Researcher: The target is a DUF6876 domain-containing protein from Arsenicibacter rosenii: MTPAEKADHLTKELRRFTGTVTWFRHILFPKYLYTEGVRFLAEEAEAYWLIEMIFAFQTKPVIRNAGYFQAWDLIVHDNKTATLTCENGNCDLVFTHHLTFTDFPLPKVKMFFIHDTLLLTSEY

The starting nanobody is: QVQLVESGGGLAKPGGSLRLSCVATGTFFYSRPKGWYRQAPGKDRELVAEIRSSGRTNYADSVKGRFTISRDDAKNAVYLQMSDLKSEDTAVYYCNIPRPRVRDDPNEPWDYWGQGTRVTVSS

Structure prediction before any mutation:
């Protein structure tokens, strides 16, 4: 299976998560929750670092002031660098973080952080 | 910056047990996988056990069923419980934080190694 085929497979599997009945708590960030879809993404992409990074950024004033709805977008570039961005509920870009390397298997992924809970856009 | 401090090595008899500990003296922005390697005299360094941030473990075939790796992220620690020790387990054991899945600081090393703790299994 090529990298592109693996990315397509993961993308299709992620679409199956249209809601959640179980929420998970990260041991290092106990006040925040994530959904079944986000856990699946973190396990299949070996990307618990992405959950942790988004939770860690919640201490930044610019993130705290974004309101109750945050849209987080990870874009992986061809050179294996990446950009993680946060938009508020009005689609204003409020935060950008650059990664010098990632082996994340998808070219992009978008998630919402709503009322201290991280979820896939398909679960909204 | 980050340093790994191993402890728990020593002399054991065949069939005995030892518990290795490794504590990192700094913090990472995000959880890292951690592992144990060993190097016997005259041999190449080999993987013994690895534990991912998720808790998933991987063991060398030679130690499966005898060794158990665990982690405590609150203490920034990783442990190796060694049971049913054999003479072929004699080696220097190294704590390792392997090459990361993500990197955001270009000045951070790609991986981290401890200085090692000696384990000797002899009758």
């Amino acid at each position: 299976m090529t990298p592109a085929e693996k990315a397509d497979h993961l993308t299709k599997e992620l679409r199956r998560f249209t809601g959640t009945v179980t929420w998970f708590r990260h041991i290092l960030f106990p006040k925040y929750l994530y959904t079944e879809g986000v856990r699946f993404l973190a396990e299949e992409a070996e990307a618990y670092w992405l959950i942790e990074m988004i939770f860690a950024f919640q201490t930044k004033p610019v993130i705290r002031n974004a309101g109750y709805f945050q849209a987080w977008d990870l874009i992986v570039h061809d050179n294996k660098t990446a950009t993680l961005t946060c938009e508020n509920g009005n689609c204003d870009l409020v935060f950008t973080h650059h990664l010098t390397f990632t082996d994340f298997p998808l070219p992009k992924v978008k998630m919402f952080f709503i009322h201290d809970t991280l979820l896939l856009t398909s679960e909204y | 910056q980050v340093q790994l401090v191993e402890s728990g090595g020593g002399l054991a008899k065949p069939g005995g047990s030892l518990r290795l500990s490794c504590v990192a003296t700094g913090t990472f922005f995000y959880s890292r996988p951690k592992g144990w390697y060993r190097q016997a005299p005259g041999k190449d360094r080999e993987l013994v056990a690895e534990i991912r941030s998720s808790g998933r473990t991987n063991y060398a075939d030679s130690v499966k069923g005898r060794f158990t790796i665990s982690r405590d992220d609150a203490k920034n620690a990783v442990y190796l419980q060694m049971s049913d020790l054999k003479s072929e387990d004699t080696a220097v054991y190294y704590c390792n934080i392997p090459r990361p899945r993500v990197r955001d600081d270009p000045n951070e090393p790609w991986d981290y190694w401890g200085q090692g703790t000696r384990v000797t299994v002899s009758s």

What is the site like?

Modeller: It combines target helices carrying acidic E43, E46 and E52 and hydrophobic W49 and M53, a strand from H97 to T102, and nearby loops including L28 and D103. Strictly, E46 lies in a loop between the helices. All structures and outcomes here are computed, not measured. Numbering is sequential along each chain, without an antibody scheme.

Researcher: Each round modifies the template, the best design so far. What does S53→G + R103→L do, in CDR2 and CDR3?

Modeller: The starting nanobody has no reliable pose, so the old contacts are unknown. Computed binding goes down. The variant cannot be placed either, leaving the drop unexplained.

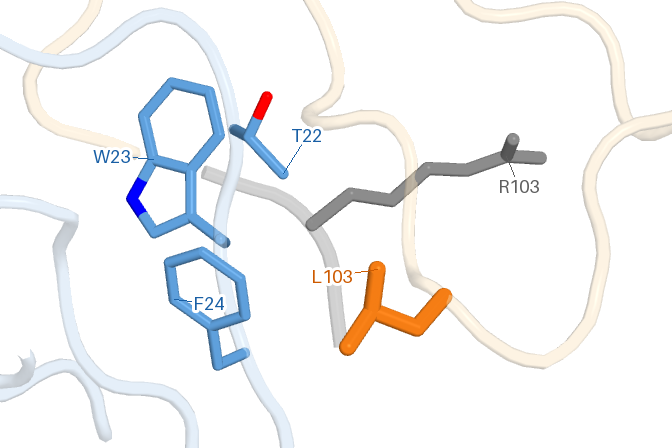
R103→L near target T22, W23 and F24, with the old binder overlaid on the new pose, the old side chain gray, the new orange and target residues blue. Each close-up shows one of several predicted models, with close polar atoms joined by dashes; the text counts only contacts that most of the models share.

Researcher: And P98→G + R101→G + R103→L, all in CDR3?

Modeller: Computed binding goes up, and this becomes the template. A pose emerges: binder G101 hydrogen-bonds through its backbone to target T102 and D103, while binder L103 pairs backbones with target T100 and F101 and rests against the latter. G98 makes no lasting contact. The glycines may let the loop align with the target strand, though no replacement is tested alone.

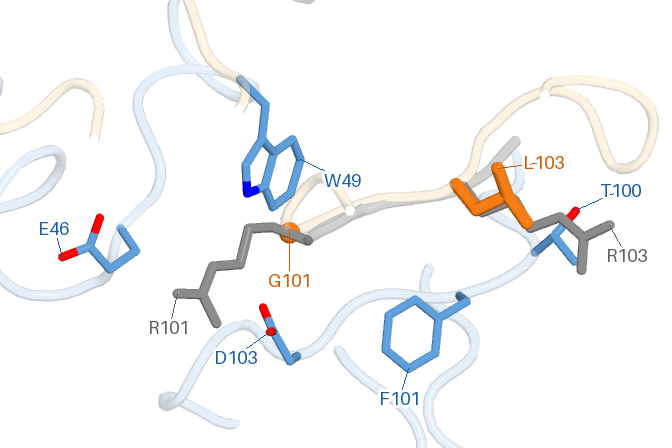
R101→G + R103→L beside target T100, F101 and D103.

Researcher: What about F28→W + Y30→D + D104→R?

Modeller: In CDR1, F28 touches target L28, and Y30 touches target H26, I27, Y48 and E52. In CDR3, D104 hydrogen-bonds to target H97 and contacts L99. Computed binding falls sharply, and the pose becomes uncertain. Putting a carboxylate near target E52, or reversing the charge at 104, could be responsible.

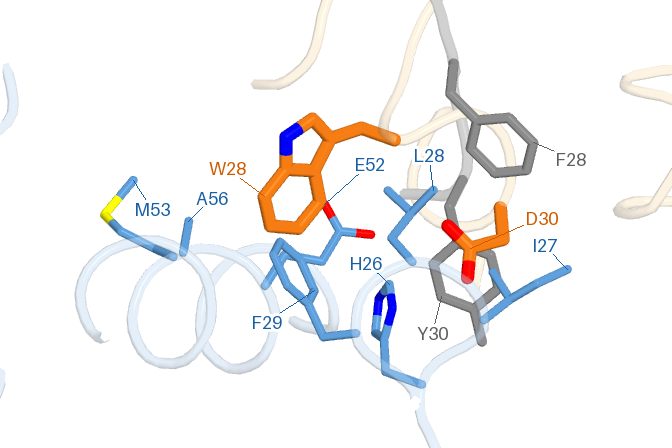
F28→W + Y30→D overlaid on the earlier pose, near target I27, L28 and E52.

Researcher: How does Y30→S + S54→R fare?

Modeller: Y30 has those same contacts, and S54 in CDR2 sits against target E43. By the model, this variant is far less likely to bind. It has no dependable pose; perhaps serine cannot replace the ring's packing, or arginine is too bulky despite its acidic neighbours.

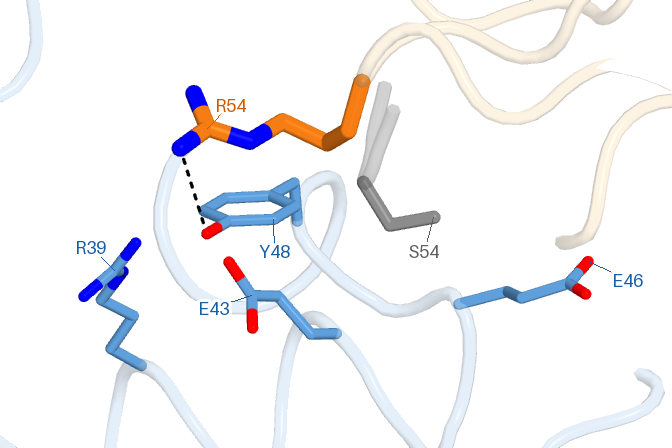
S54→R near target R39, E43 and E46.

Researcher: And F28→W + G101→I?

Modeller: Binder F28 touches target L28, and G101 bonds to target T102 and D103. Computed binding goes down steeply, with no trustworthy pose. A branched, oily side chain may suit this polar stretch poorly.

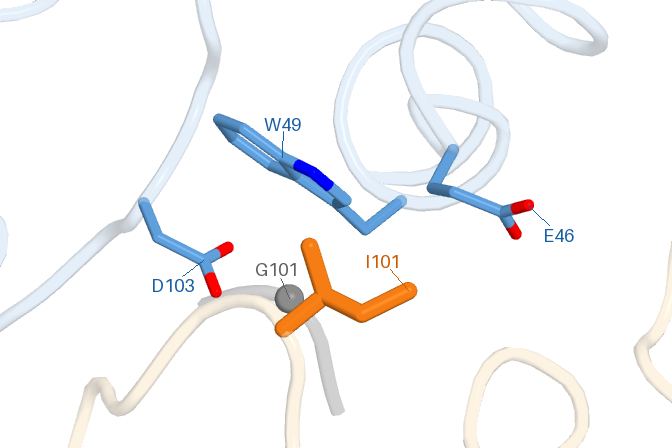
G101→I among target E46, W49 and D103.

Researcher: What happens with F28→W + R52→N?

Modeller: Alongside F28, this changes CDR2's R52, which forms a salt bridge with target E46. Computed binding holds about level, and the template stays. Neither new residue keeps a contact, and binder R56 also loses its bridge to E46. Those bridges seem dispensable here, and W28 alone probably does not explain the earlier drops.

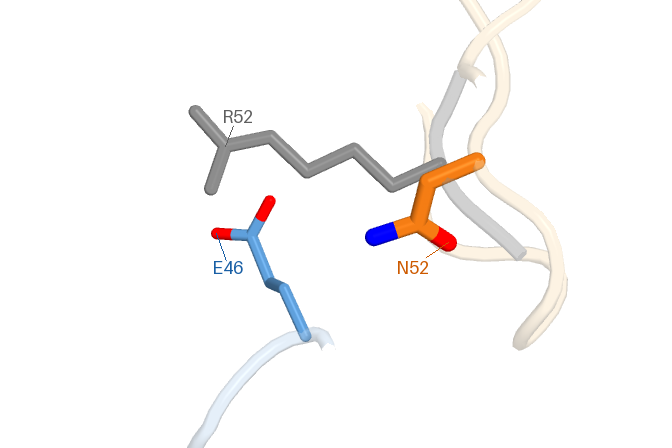
R52→N beside target E46.

Researcher: What of S54→K + V102→L?

Modeller: S54 meets target E43, while CDR3's V102 nestles against target W49 and L99. The model makes binding much less likely and offers no firm pose. Either position may lack room for a longer side chain.

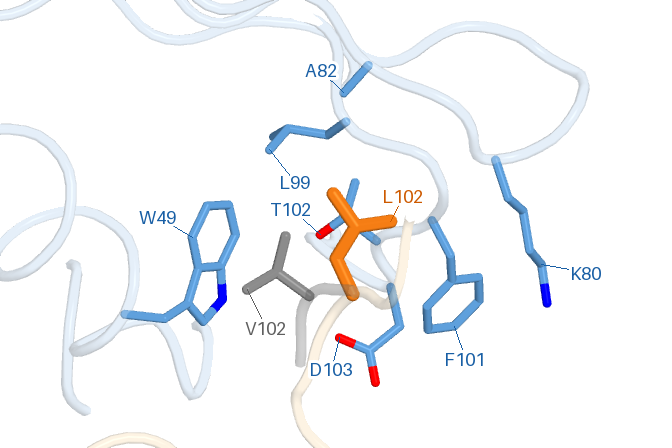
V102→L overlaid on the earlier pose, near target W49, L99 and F101.

Researcher: And Y30→F + R56→Y?

Modeller: Y30's partners include target E52, and CDR2's R56 forms salt bridges with target E44 and E46. Computed binding goes down. F30 keeps target H26, I27 and Y48 but loses E52, and Y56 finds no stable partner. The missing hydroxyl, the lost charge or both may contribute.

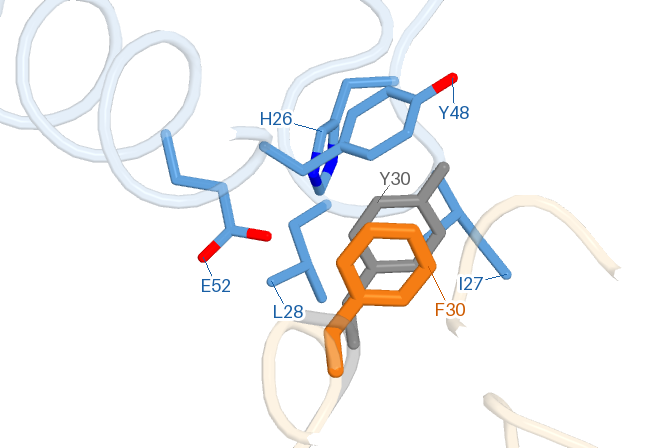
Y30→F with target H26, I27, Y48 and E52.

Researcher: How about F28→L + D104→Q?

Modeller: These positions contact target L28 and target H97 and L99, respectively. Computed binding drops heavily, and no pose is convincing. Glutamine is longer than aspartate and uncharged, which might upset the H97 hydrogen bond, but the leucine could also matter.

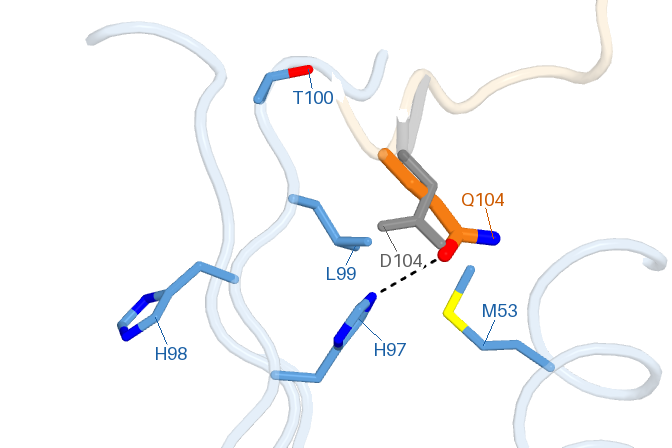
D104→Q near target H97, H98 and L99.

Researcher: What does G101→N + D105→N do?

Modeller: G101 bonds through its backbone, while nearby binder D105 has no persistent contact. Computed binding goes up greatly, giving a new template. N101 keeps the backbone bonds, adds a hydrogen bond to target D103 and lies against target E46. N105 only grazes target T100. Binder S53 and S54 gain hydrogen bonds to E46, and F28 reaches target F29. An amide probably suits these acidic surroundings, and shedding a negative charge may help too.

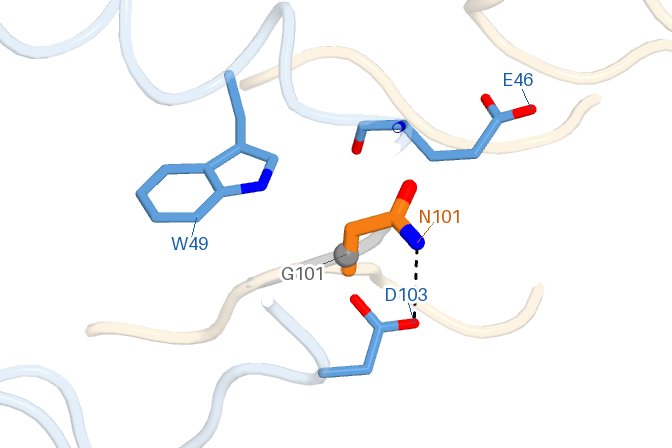
G101→N among target E46, W49 and D103.

Researcher: And Y30→R + L103→F?

Modeller: Y30 now lies against target W49, E52 and M53, and L103 pairs with the target strand. This variant is far less likely to bind, by the model. R30 touches target Y48 and forms a salt bridge with E52, and F103 preserves the strand bonds. However, binder S31 loses its backbone bond to E52, and F28 and D104 lose some packing. The bridge may be poor compensation for the tyrosine's fit.

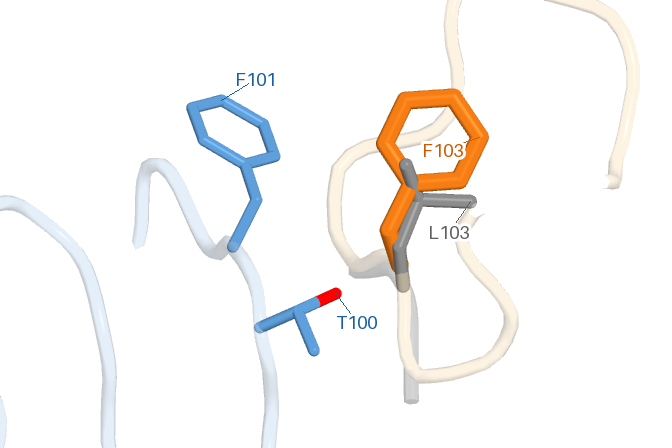
L103→F beside target T100 and F101.

Researcher: What about S31→N + W110→F?

Modeller: CDR1's S31 hydrogen-bonds to target E52 through backbone and side chain, and CDR3's W110 leans on target F101. Computed binding goes far down. N31 merely brushes target W49 and E52, F110 hardly reaches F101, and binder Y30 loses W49 and E52. Despite gains elsewhere, a larger residue at 31 may displace CDR1, and the smaller ring may cover less surface.

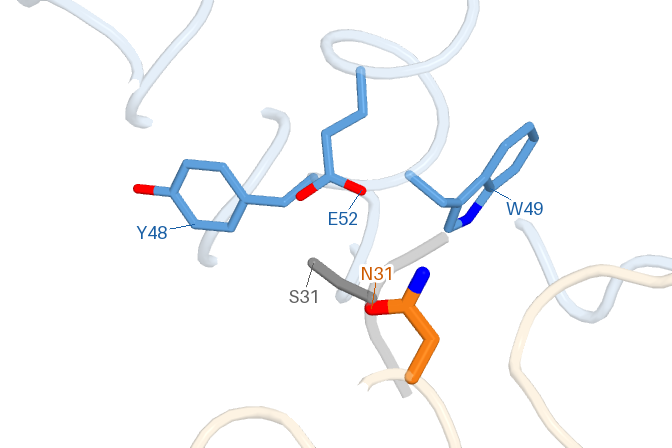
S31→N near target Y48, W49 and E52.

Researcher: And L103→V + N105→L?

Modeller: L103 holds target T100 and F101, while N105 skims T100. The result is a large fall in computed binding. V103 retains the backbone pairing and L105 still skims T100, so local contacts explain little. Binder F28 loses target L28 and F29, and D104 loses packing against target H97, suggesting a wider shift.

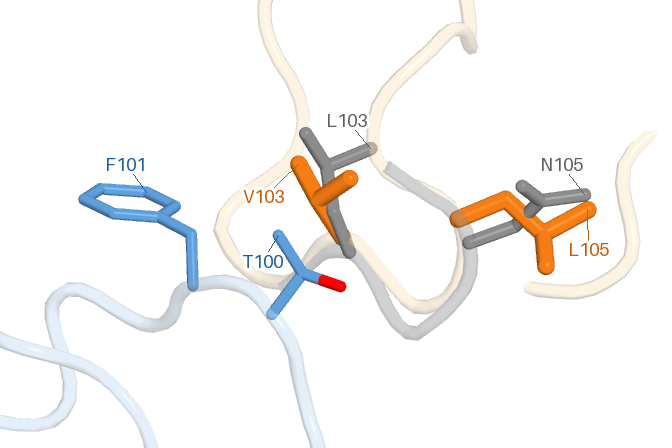
L103→V + N105→L beside target T100 and F101.

Researcher: How does F28→R + R56→W fare?

Modeller: F28 touches target L28 and F29. R56 bridges to target E44 and E46 and hydrogen-bonds to E43's backbone. The variant is more likely to bind, by the model, and becomes the template. R28 keeps the L28 contact, while W56 only grazes E46. Binder N101 gains packing against target W49, and D104 against target L99. Better CDR3 seating may outweigh the lost bridges, but neither replacement can be credited alone.

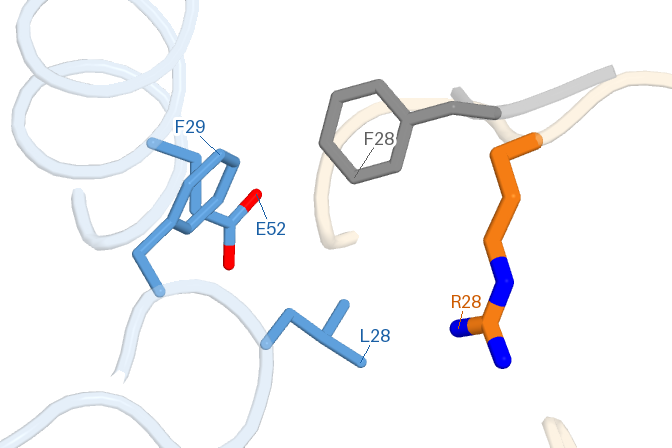
F28→R near target L28, F29 and E52.

Researcher: What happens with S53→K + D104→T?

Modeller: S53 hydrogen-bonds to target E46, and D104 to target H97. Computed binding goes down sharply, leaving no reliable pose. Both bonds may depend on a geometry that the replacements cannot reproduce.

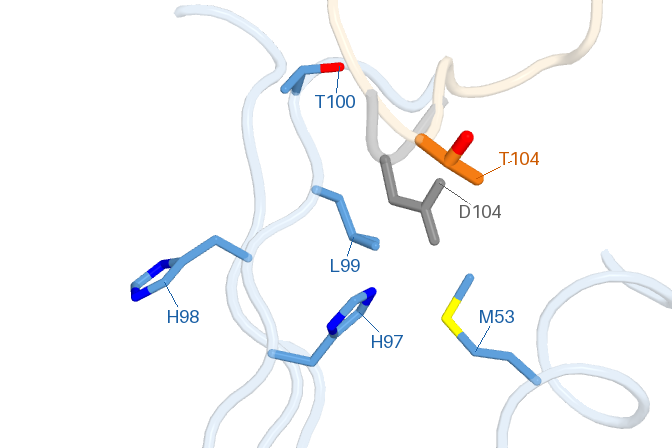
D104→T overlaid on the earlier pose, near target H97 and L99.

Researcher: And Y30→T + S53→K + S54→F?

Modeller: Y30 covers target W49, E52 and M53, and both serines bond to target E46. Binding is much less likely, by the model. None of the new residues holds a contact, and binder R28 and S31 lose theirs, although R52 gains a bridge to E46 and R99 reaches target F101. Losing the ring and enlarging the serines plausibly unseats CDR1 and CDR2.

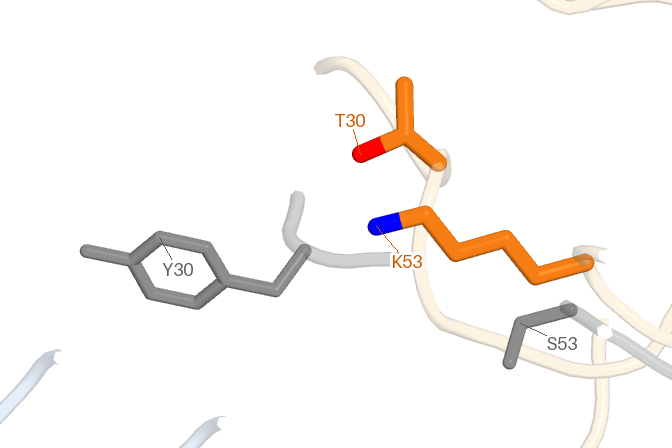
Y30→T + S53→K, with the old binder overlaid on the new pose and no target residue close enough to draw.

Researcher: Which design is best overall?

Modeller: The one carrying F28→R + R56→W + P98→G + R101→N + R103→L + D105→N, with a confidently predicted interface and computed binding far above the start: QVQLVESGGGLAKPGGSLRLSCVATGTRFYSRPKGWYRQAPGKDRELVAEIRSSGWTNYADSVKGRFTISRDDAKNAVYLQMSDLKSEDTAVYYCNIGRPNVLDNPNEPWDYWGQGTRVTVSS

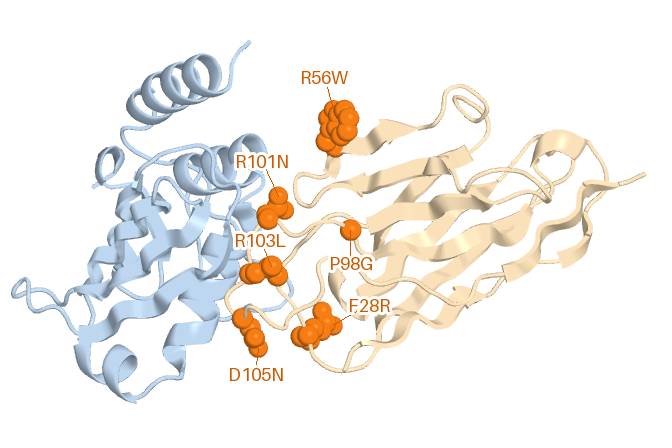
The final complex, with the target pale blue, the binder pale orange and side chains that differ from the start as orange spheres.

Researcher: What does this target want from a binder?

Modeller: The predictions favor a CDR3 whose backbone pairs with target T100 to D103. On the binder, that goes with asparagine at 101, compact valine at 102, leucine at 103, aspartate at 104 facing target H97, and tryptophan at 110 against target F101. They also favor tyrosine at 30 against the target helix, and small hydrogen-bonding serines at 31, facing target E52, and at 53 and 54, facing target E46. Binder positions 28, 52 and 56 appear more tolerant.

They disfavor enlarging those serines, replacing Y30 or D104, and adding lysine or arginine at 53 or 54 merely because the target is acidic there. Since replacements always come in groups, each single-position preference remains an inference.